Student: The target is a UPF0033 domain-containing protein from Bacillales.

Target sequence: MADMVVDTKGLACPMPIVKAKKAMDGMQSGQTMEVLSTDKGSLNDFTAWVKQTGNELVSHEVENGVYKFLVKKL

Starting nanobody, numbered sequentially along the chain: QLQLVESGGGLVQPGGSLRLSCAASGFKLGHHTTAWVRQPHGKGLEYIATIFPGGPFIWYSDSVKGRFTISRDNAKNTLYLQMNSLKPEDTAMYYCAKTDGAGFSGDLGGYKGQGTQVTVSS

This is the structural model for those sequences.
């Protein structure tokens, strides 16, 4: 299970990333968070964000327009 | 007091370039998520570029990606927006904003400056 849940449903880009970044700043290496988003650009944004910051997008799923990202702080 | 002052706007022909500046005081830009947002006359606010503390990730809206570049000079505490290949639809009031922890100004109390007008017209 994720160590933290960040709910960004209803928010448009870039706000899902903005809120996820703020939550990650409070995490320790090895911890995970689940980010919920309804913004269609989120998969591309989260994929680029974790890659460029040296973190990990462990998995994602999409159900009924809701993206669920599992992000691990490295 | 926290203050953001935008400058560098003006009238430019389509295809032209402008560089906007945002001088910040009362806080260090490099410690906060900051952004350029714009508001076309009579329309809502649109985030166009966001820069995060520590980099390297930078977010751009699809409407400006490849044409605009956000940058930050921490020593001068100044945020920049280089705008190239300008189009009439880029005409708007441009604001810089401090966006970390709060929503954009007008919904959750984020800080923005008073803006600088950019007009792209033949």

Tutor: Structures and outcomes alike are computed rather than measured, with each effect drawn from a comparison of predicted interfaces.

Student: Is the mutant with alanine in place of Gly101 predicted to be the better binder here?

Tutor: No, predicted comparable. Gly101 grazes the target's Lys22, while alanine makes no lasting contact, so its methyl group appears to add nothing. The starting design remains the running best.

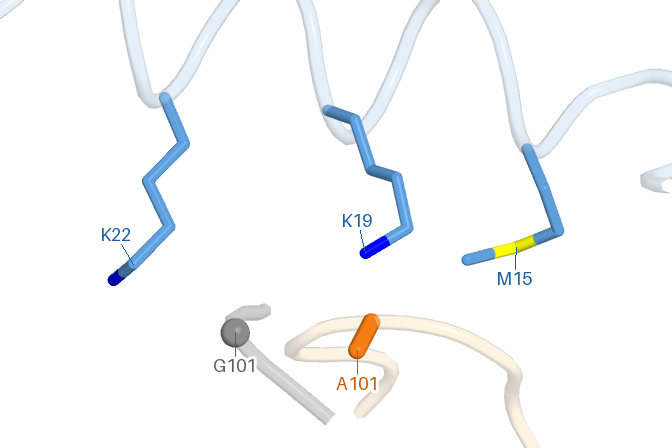
Alanine (orange) in place of Gly101 (gray), with the target's Met15, Lys19 and Lys22 (blue). The close-ups each come from a single predicted structure, whose polar contacts are dashed; the discussion ignores those that don't recur across predictions.

Student: True or false: phenylalanine in place of Thr33, with serines in place of Pro56 and Gly103, would favor predicted binding.

Tutor: True. Thr33 rests against the target's Val18, whereas phenylalanine also reaches its Lys21 and Lys22, whose hydrocarbon stems can support a ring. Ser56 trades proline's packing against the target's Gln52 and Thr53 for light contact with Lys21 and Thr53, and Ser103 loses a faint contact with target Met15. Meanwhile, the binder's Phe52, Phe57 and Trp59 gain the target's Trp49, Gln52 and Ile17, respectively. No mutation can be credited alone, and all three carry forward.

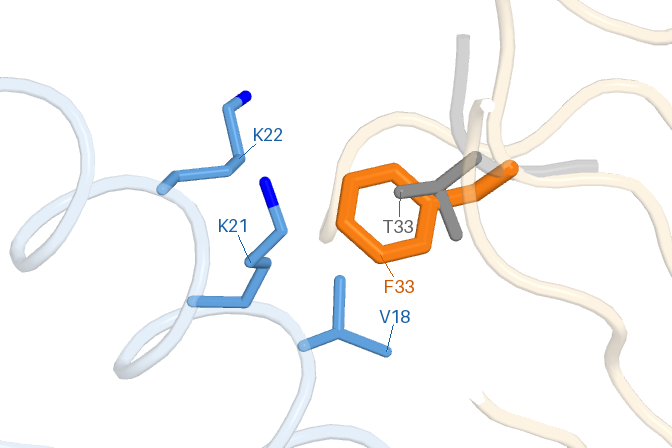
Phenylalanine in place of Thr33, with the target's Val18, Lys21 and Lys22.

Student: Tell me plainly whether tryptophan in place of Phe33, with methionines in place of Phe52 and Trp59, helps or harms predicted binding.

Tutor: It harms it greatly, and no reliable complex emerges. In the running best, these three rings cover the target from Cys13 and Pro14 to Lys22, and Trp59 hydrogen-bonds to its Asp45. Methionine cannot donate that bond, though any of the mutations could be responsible.

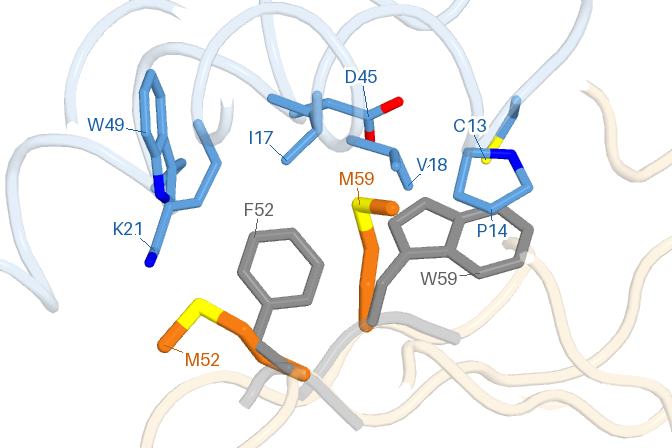
Methionines in place of Trp59 and Phe52, with target residues including Pro14, Ile17, Asp45 and Trp49.

Student: I'm deciding whether to order the mutant with proline in place of Phe57. Is it expected to bind better or worse than the running best?

Tutor: Worse; predicted binding drops sharply, and the binder's placement becomes uncertain. Phe57 lies against the target's helical residues Ile17, Ala48, Trp49 and Gln52. Proline probably cannot span that patch, and it constrains the backbone too.

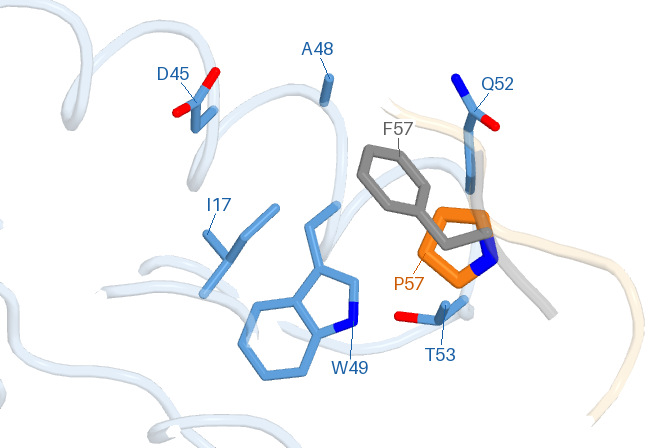
Proline in place of Phe57, overlaid on the earlier pose, with the target's Ile17, Ala48, Trp49 and Gln52.

Student: With tyrosine in place of Phe33, histidine in place of Phe57 and threonine in place of Asp100, does the modelled binder attach better than before?

Tutor: No, it is predicted to attach far less well. Two nonpolar contact rings become more polar, which may suit their hydrophobic surroundings poorly. Asp100 has a backbone hydrogen bond to the target's Lys22, but without a dependable structure its fate is unknown.

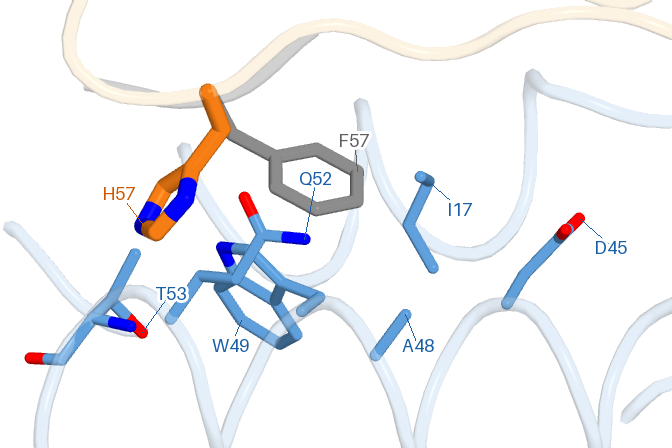
Histidine in place of Phe57, overlaid on the earlier pose, with the target's Ile17, Ala48, Trp49 and Gln52.

Student: Is the mutant with isoleucine in place of Phe52 predicted to be the better binder?

Tutor: No, predicted far worse, with no convincing placement. Phe52 sits among the target's Ile17, Val18, Lys21 and Trp49. Isoleucine is also hydrophobic, so this site seems to need the ring's reach and flat shape.

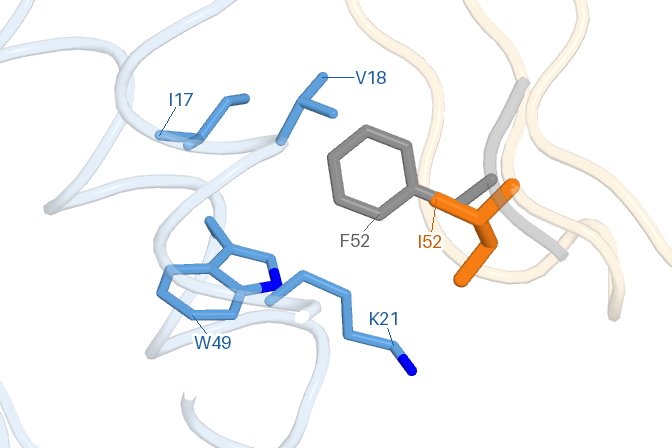
Isoleucine in place of Phe52, overlaid on the earlier pose, with the target's Ile17, Val18, Lys21 and Trp49.

Student: True or false: relative to the running best, arginine in place of Phe33 would favor predicted binding.

Tutor: False; it is expected to disfavor binding strongly. The new contacts cannot be read reliably, but a positive charge where phenylalanine meets the target's Lys21 and Lys22 would plausibly be repelled.

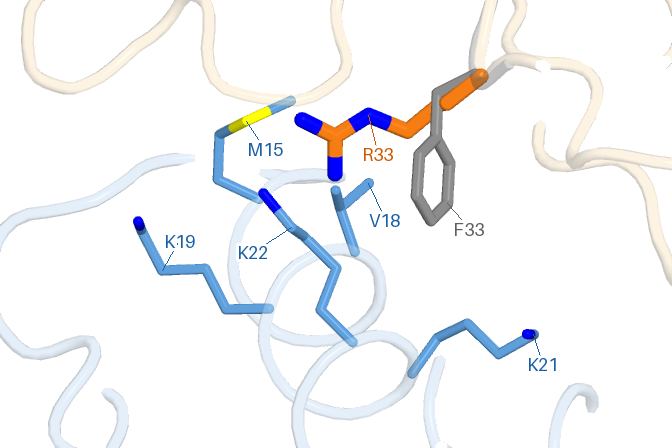
Arginine in place of Phe33, overlaid on the earlier pose, with the target's Val18, Lys19, Lys21 and Lys22.

Student: Tell me whether aspartate in place of Phe104 helps or harms predicted binding.

Tutor: It helps. Phe104 has no stable contact with the target, while aspartate just reaches its Lys19. The contact is light, but a negative charge may complement this lysine-rich helix. Asp104 joins the running best.

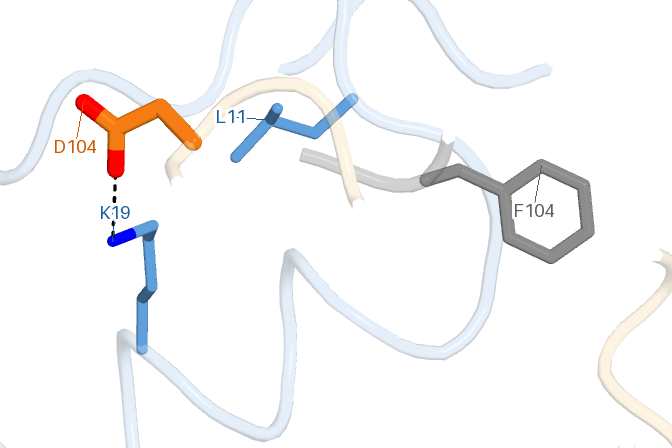
Aspartate in place of Phe104, the old binder overlaid on the new pose, with the target's Leu11 and Lys19.

Student: I might order histidine in place of Phe33, glutamine in place of Trp59 and isoleucine in place of Thr99, together. Should I expect better or worse binding?

Tutor: Worse; predicted binding falls steeply. His33 loses the target's Lys22. Gln59 keeps the hydrogen bond to target Asp45 but gives up packing against Cys13, Pro14 and Ile17. Ile99 newly skims the target's Pro14, Met15 and Val18, and binder Tyr47 gains its Cys13. Apparently neither these additions nor the retained bond makes up for the losses.

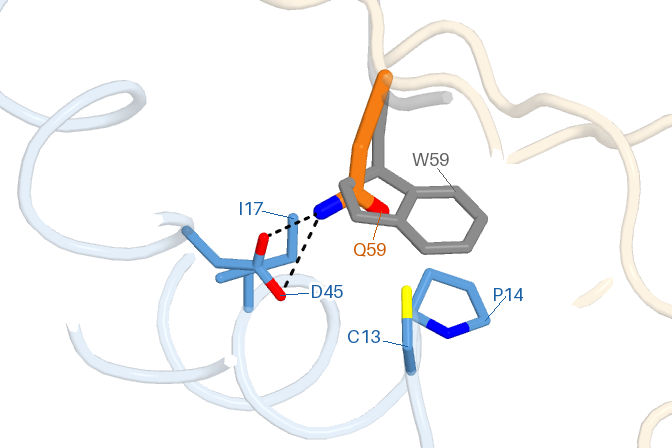
Glutamine in place of Trp59, with the target's Cys13, Pro14, Ile17 and Asp45.

Student: With aspartate in place of Gly110, is the binder expected to attach better?

Tutor: No, predicted attachment is about as before. Neither residue holds a contact with the target, which suggests that negative charge does not help just anywhere. Gly110 stays.

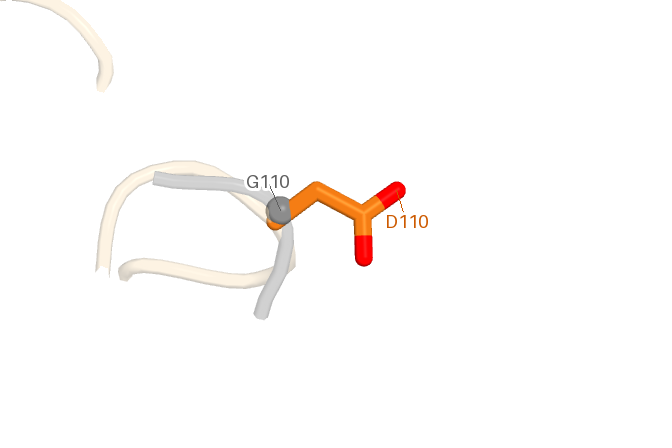
Aspartate in place of Gly110, with no target residue close enough to draw.

Student: Is the mutant with tyrosine in place of Ser56 and alanine in place of Phe57 predicted to bind better?

Tutor: No, predicted far worse, with no trustworthy complex. Ser56 only brushes the target's Lys21 and Thr53, while Phe57 covers the patch around its Trp49. Alanine removes that ring, and a new ring next door seems no substitute.

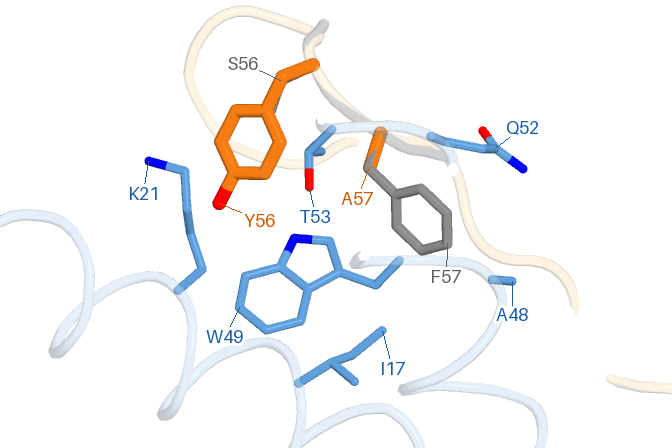
Alanine in place of Phe57 and tyrosine in place of Ser56, overlaid on the earlier pose, with the target's Ile17, Lys21, Trp49 and Thr53.

Student: True or false: glutamine in place of Thr50 would favor predicted binding.

Tutor: False; it would strongly disfavor it. Thr50 hardly reaches the target's Pro14, whereas glutamine presses against both Pro14 and Val18. The added contact does not explain the loss, though burying a polar amide against nonpolar residues may be costly.

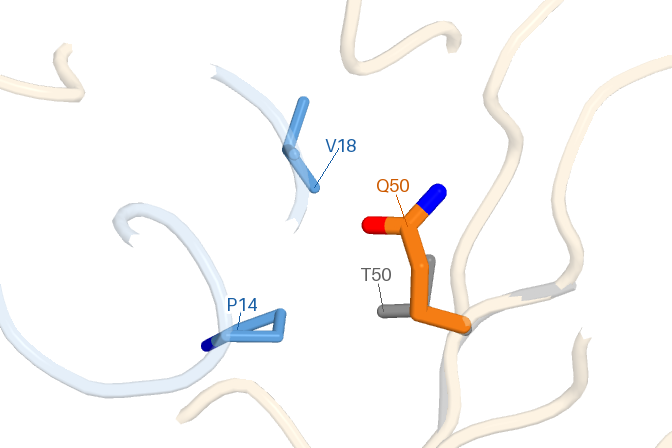
Glutamine in place of Thr50, with the target's Pro14 and Val18.

Student: Plainly, do tyrosine in place of Phe33, aspartate in place of Ser56 and serine in place of Asp104 help or harm?

Tutor: They harm predicted binding badly. Tyr33 loses the target's Lys21, and binder Phe52 loses its Trp49 contact. Asp56 keeps serine's light contacts, while Ser104 grazes target Leu11 instead of Lys19. This mutant alone cannot apportion the blame.

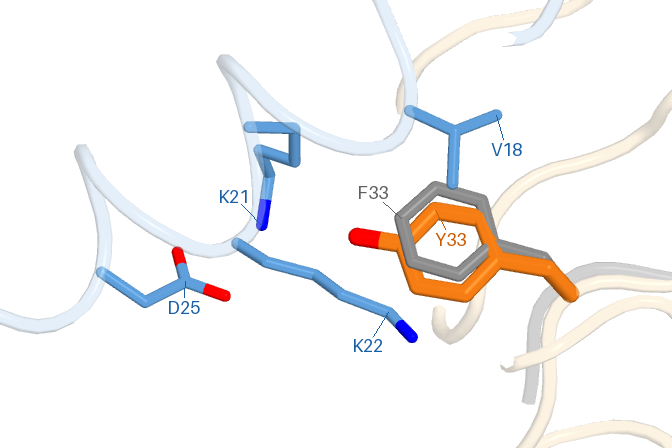
Tyrosine in place of Phe33, with the target's Val18, Lys21, Lys22 and Asp25.

Student: Suppose I order just tyrosine in place of Phe33 and aspartate in place of Ser56. Is that better or worse than the running best?

Tutor: Worse; computed binding drops a long way, even with Asp104 retained. Tyr33 keeps phenylalanine's partners here, and Asp56 adds a faint contact with target Gln52, but the binder's Phe52 again parts from the target's Trp49.

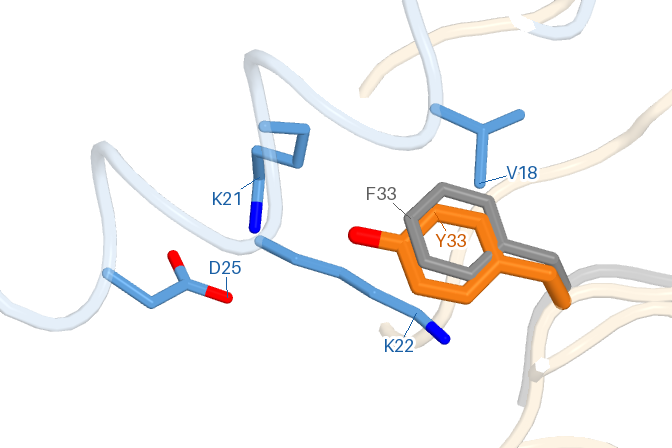
Tyrosine in place of Phe33, with the target's Val18, Lys21, Lys22 and Asp25.

Student: With only tyrosine in place of Phe33, does the modelled binder attach better?

Tutor: No, it is predicted to attach far less well, so one added hydroxyl is enough. Tyr33 keeps the target's Val18 and Lys22 but loses Lys21. The binder's Phe52 once more loses target Trp49, suggesting that the hydroxyl disturbs how the neighboring rings sit.

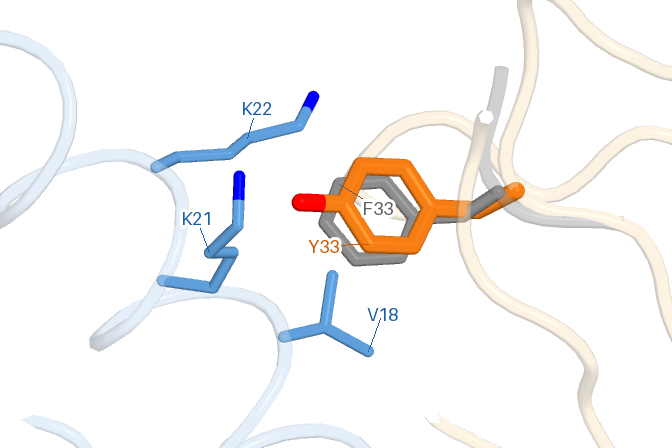
Tyrosine in place of Phe33, with the target's Val18, Lys21 and Lys22.

Student: Is the mutant with methionine in place of Phe52 and tyrosine in place of Ser56 predicted to be the better binder?

Tutor: No, predicted far worse, and its position on the target is unclear. Flexible methionine may fit poorly where Phe52 meets the target's Ile17 and Trp49, or tyrosine may crowd a spot where serine makes only glancing contact.

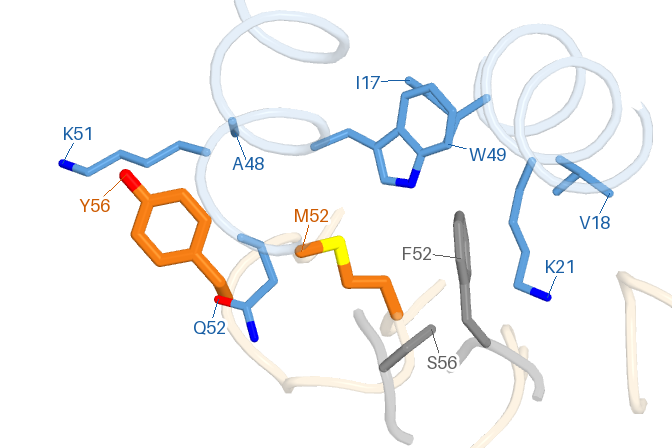
Methionine in place of Phe52 and tyrosine in place of Ser56, with target residues including Ile17, Lys21, Trp49 and Gln52.

Student: True or false: methionine in place of Phe33 and threonine in place of Phe57 would favor predicted binding.

Tutor: False; they would disfavor it heavily, leaving no credible complex. One ring is removed from beside the target's Val18 and lysines, the other from beside its Ala48 and Trp49. Lost aromatic packing is a likely cause, though the two effects are not separated.

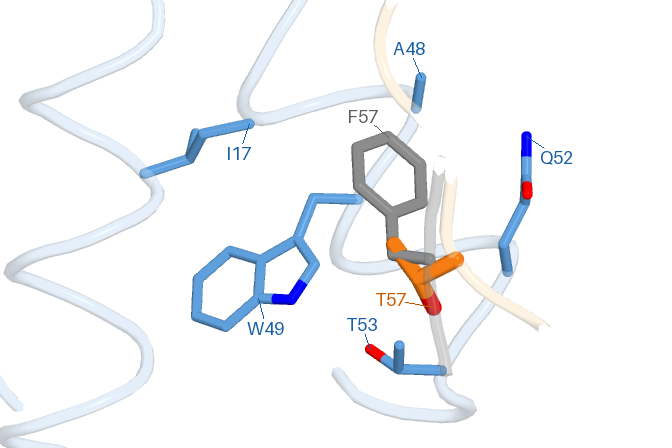
Threonine in place of Phe57, overlaid on the earlier pose, with the target's Ile17, Ala48, Trp49 and Gln52.

Student: Tell me plainly whether aspartates in place of His31 and Gly110 help or harm predicted binding.

Tutor: Neither, really. These positions lack persistent target contacts before and after, so the charges may be too distant to matter. Neither mutation is kept.

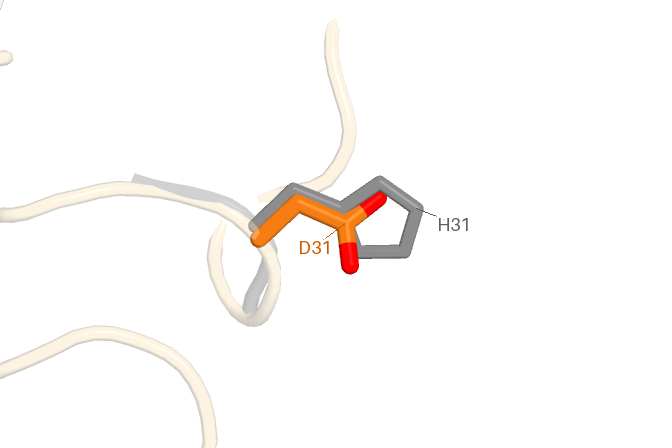
Aspartate in place of His31, with no target residue close enough to draw.

Student: I'm considering ordering aspartate in place of His32 with glycine in place of Leu108. Is that expected to bind better or worse?

Tutor: Better; predicted binding improves, and both carry forward. Neither position steadily touches the target before or after, so the contacts do not explain the gain, and neither mutation can claim it alone.

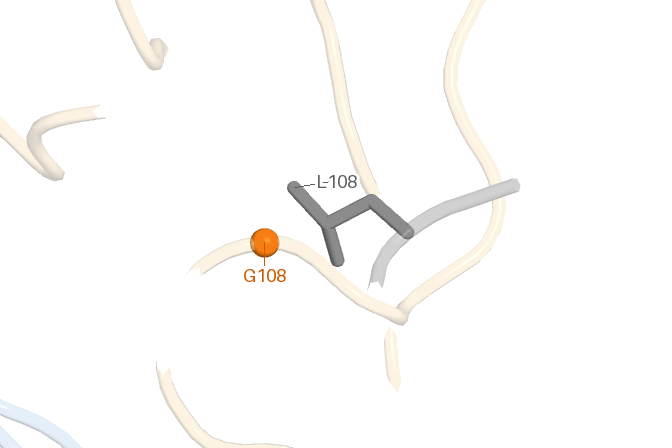
Glycine in place of Leu108, the old binder overlaid on the new pose, with no target residue close enough to draw.

Student: Which design is best overall?

Tutor: The one carrying Asp32, Phe33, Ser56, Ser103, Asp104 and Gly108. It is predicted to bind far better than the start, with a confidently modelled interface.

Its sequence: QLQLVESGGGLVQPGGSLRLSCAASGFKLGHDFTAWVRQPHGKGLEYIATIFPGGSFIWYSDSVKGRFTISRDNAKNTLYLQMNSLKPEDTAMYYCAKTDGASDSGDGGGYKGQGTQVTVSS

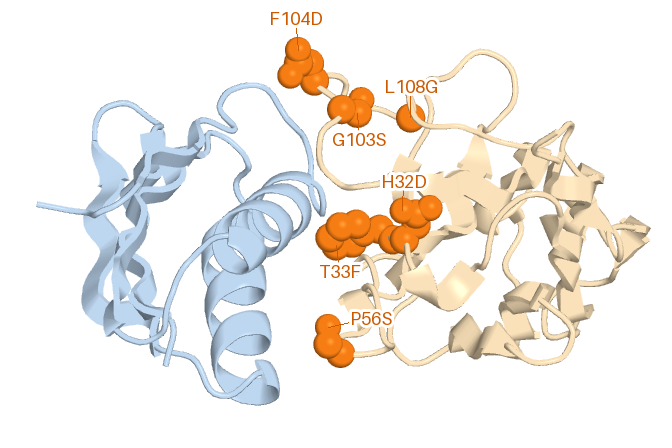
The final complex, target pale blue and binder pale orange, with side chains that differ from the start as orange spheres.

Student: What does this target want from a binder?

Tutor: The predictions favor closely fitted aromatic rings. On the target's helices, they favor phenylalanine at three binder positions: 33 against Val18 and Lys21; 52 against Ile17, Val18, Lys21 and Trp49; and 57 against Ile17, Ala48, Trp49 and Gln52. The binder's Trp59 covers the target's Cys13, Pro14 and Ile17 while hydrogen-bonding to Asp45, and binder Tyr47 also rests on Pro14.

At the edge, they favor aspartate at binder position 104, near the target's Lys19, to which Ser103 makes a backbone hydrogen bond in the final design. Ser56, Ser103, Asp32 and Gly108 are supported only as parts of combinations.

They disfavor replacing the central rings, even with tyrosine at 33 or isoleucine at 52, and they disfavor arginine at 33 and glutamine at 50. Added negative charge at 31 and 110 brings no predicted benefit.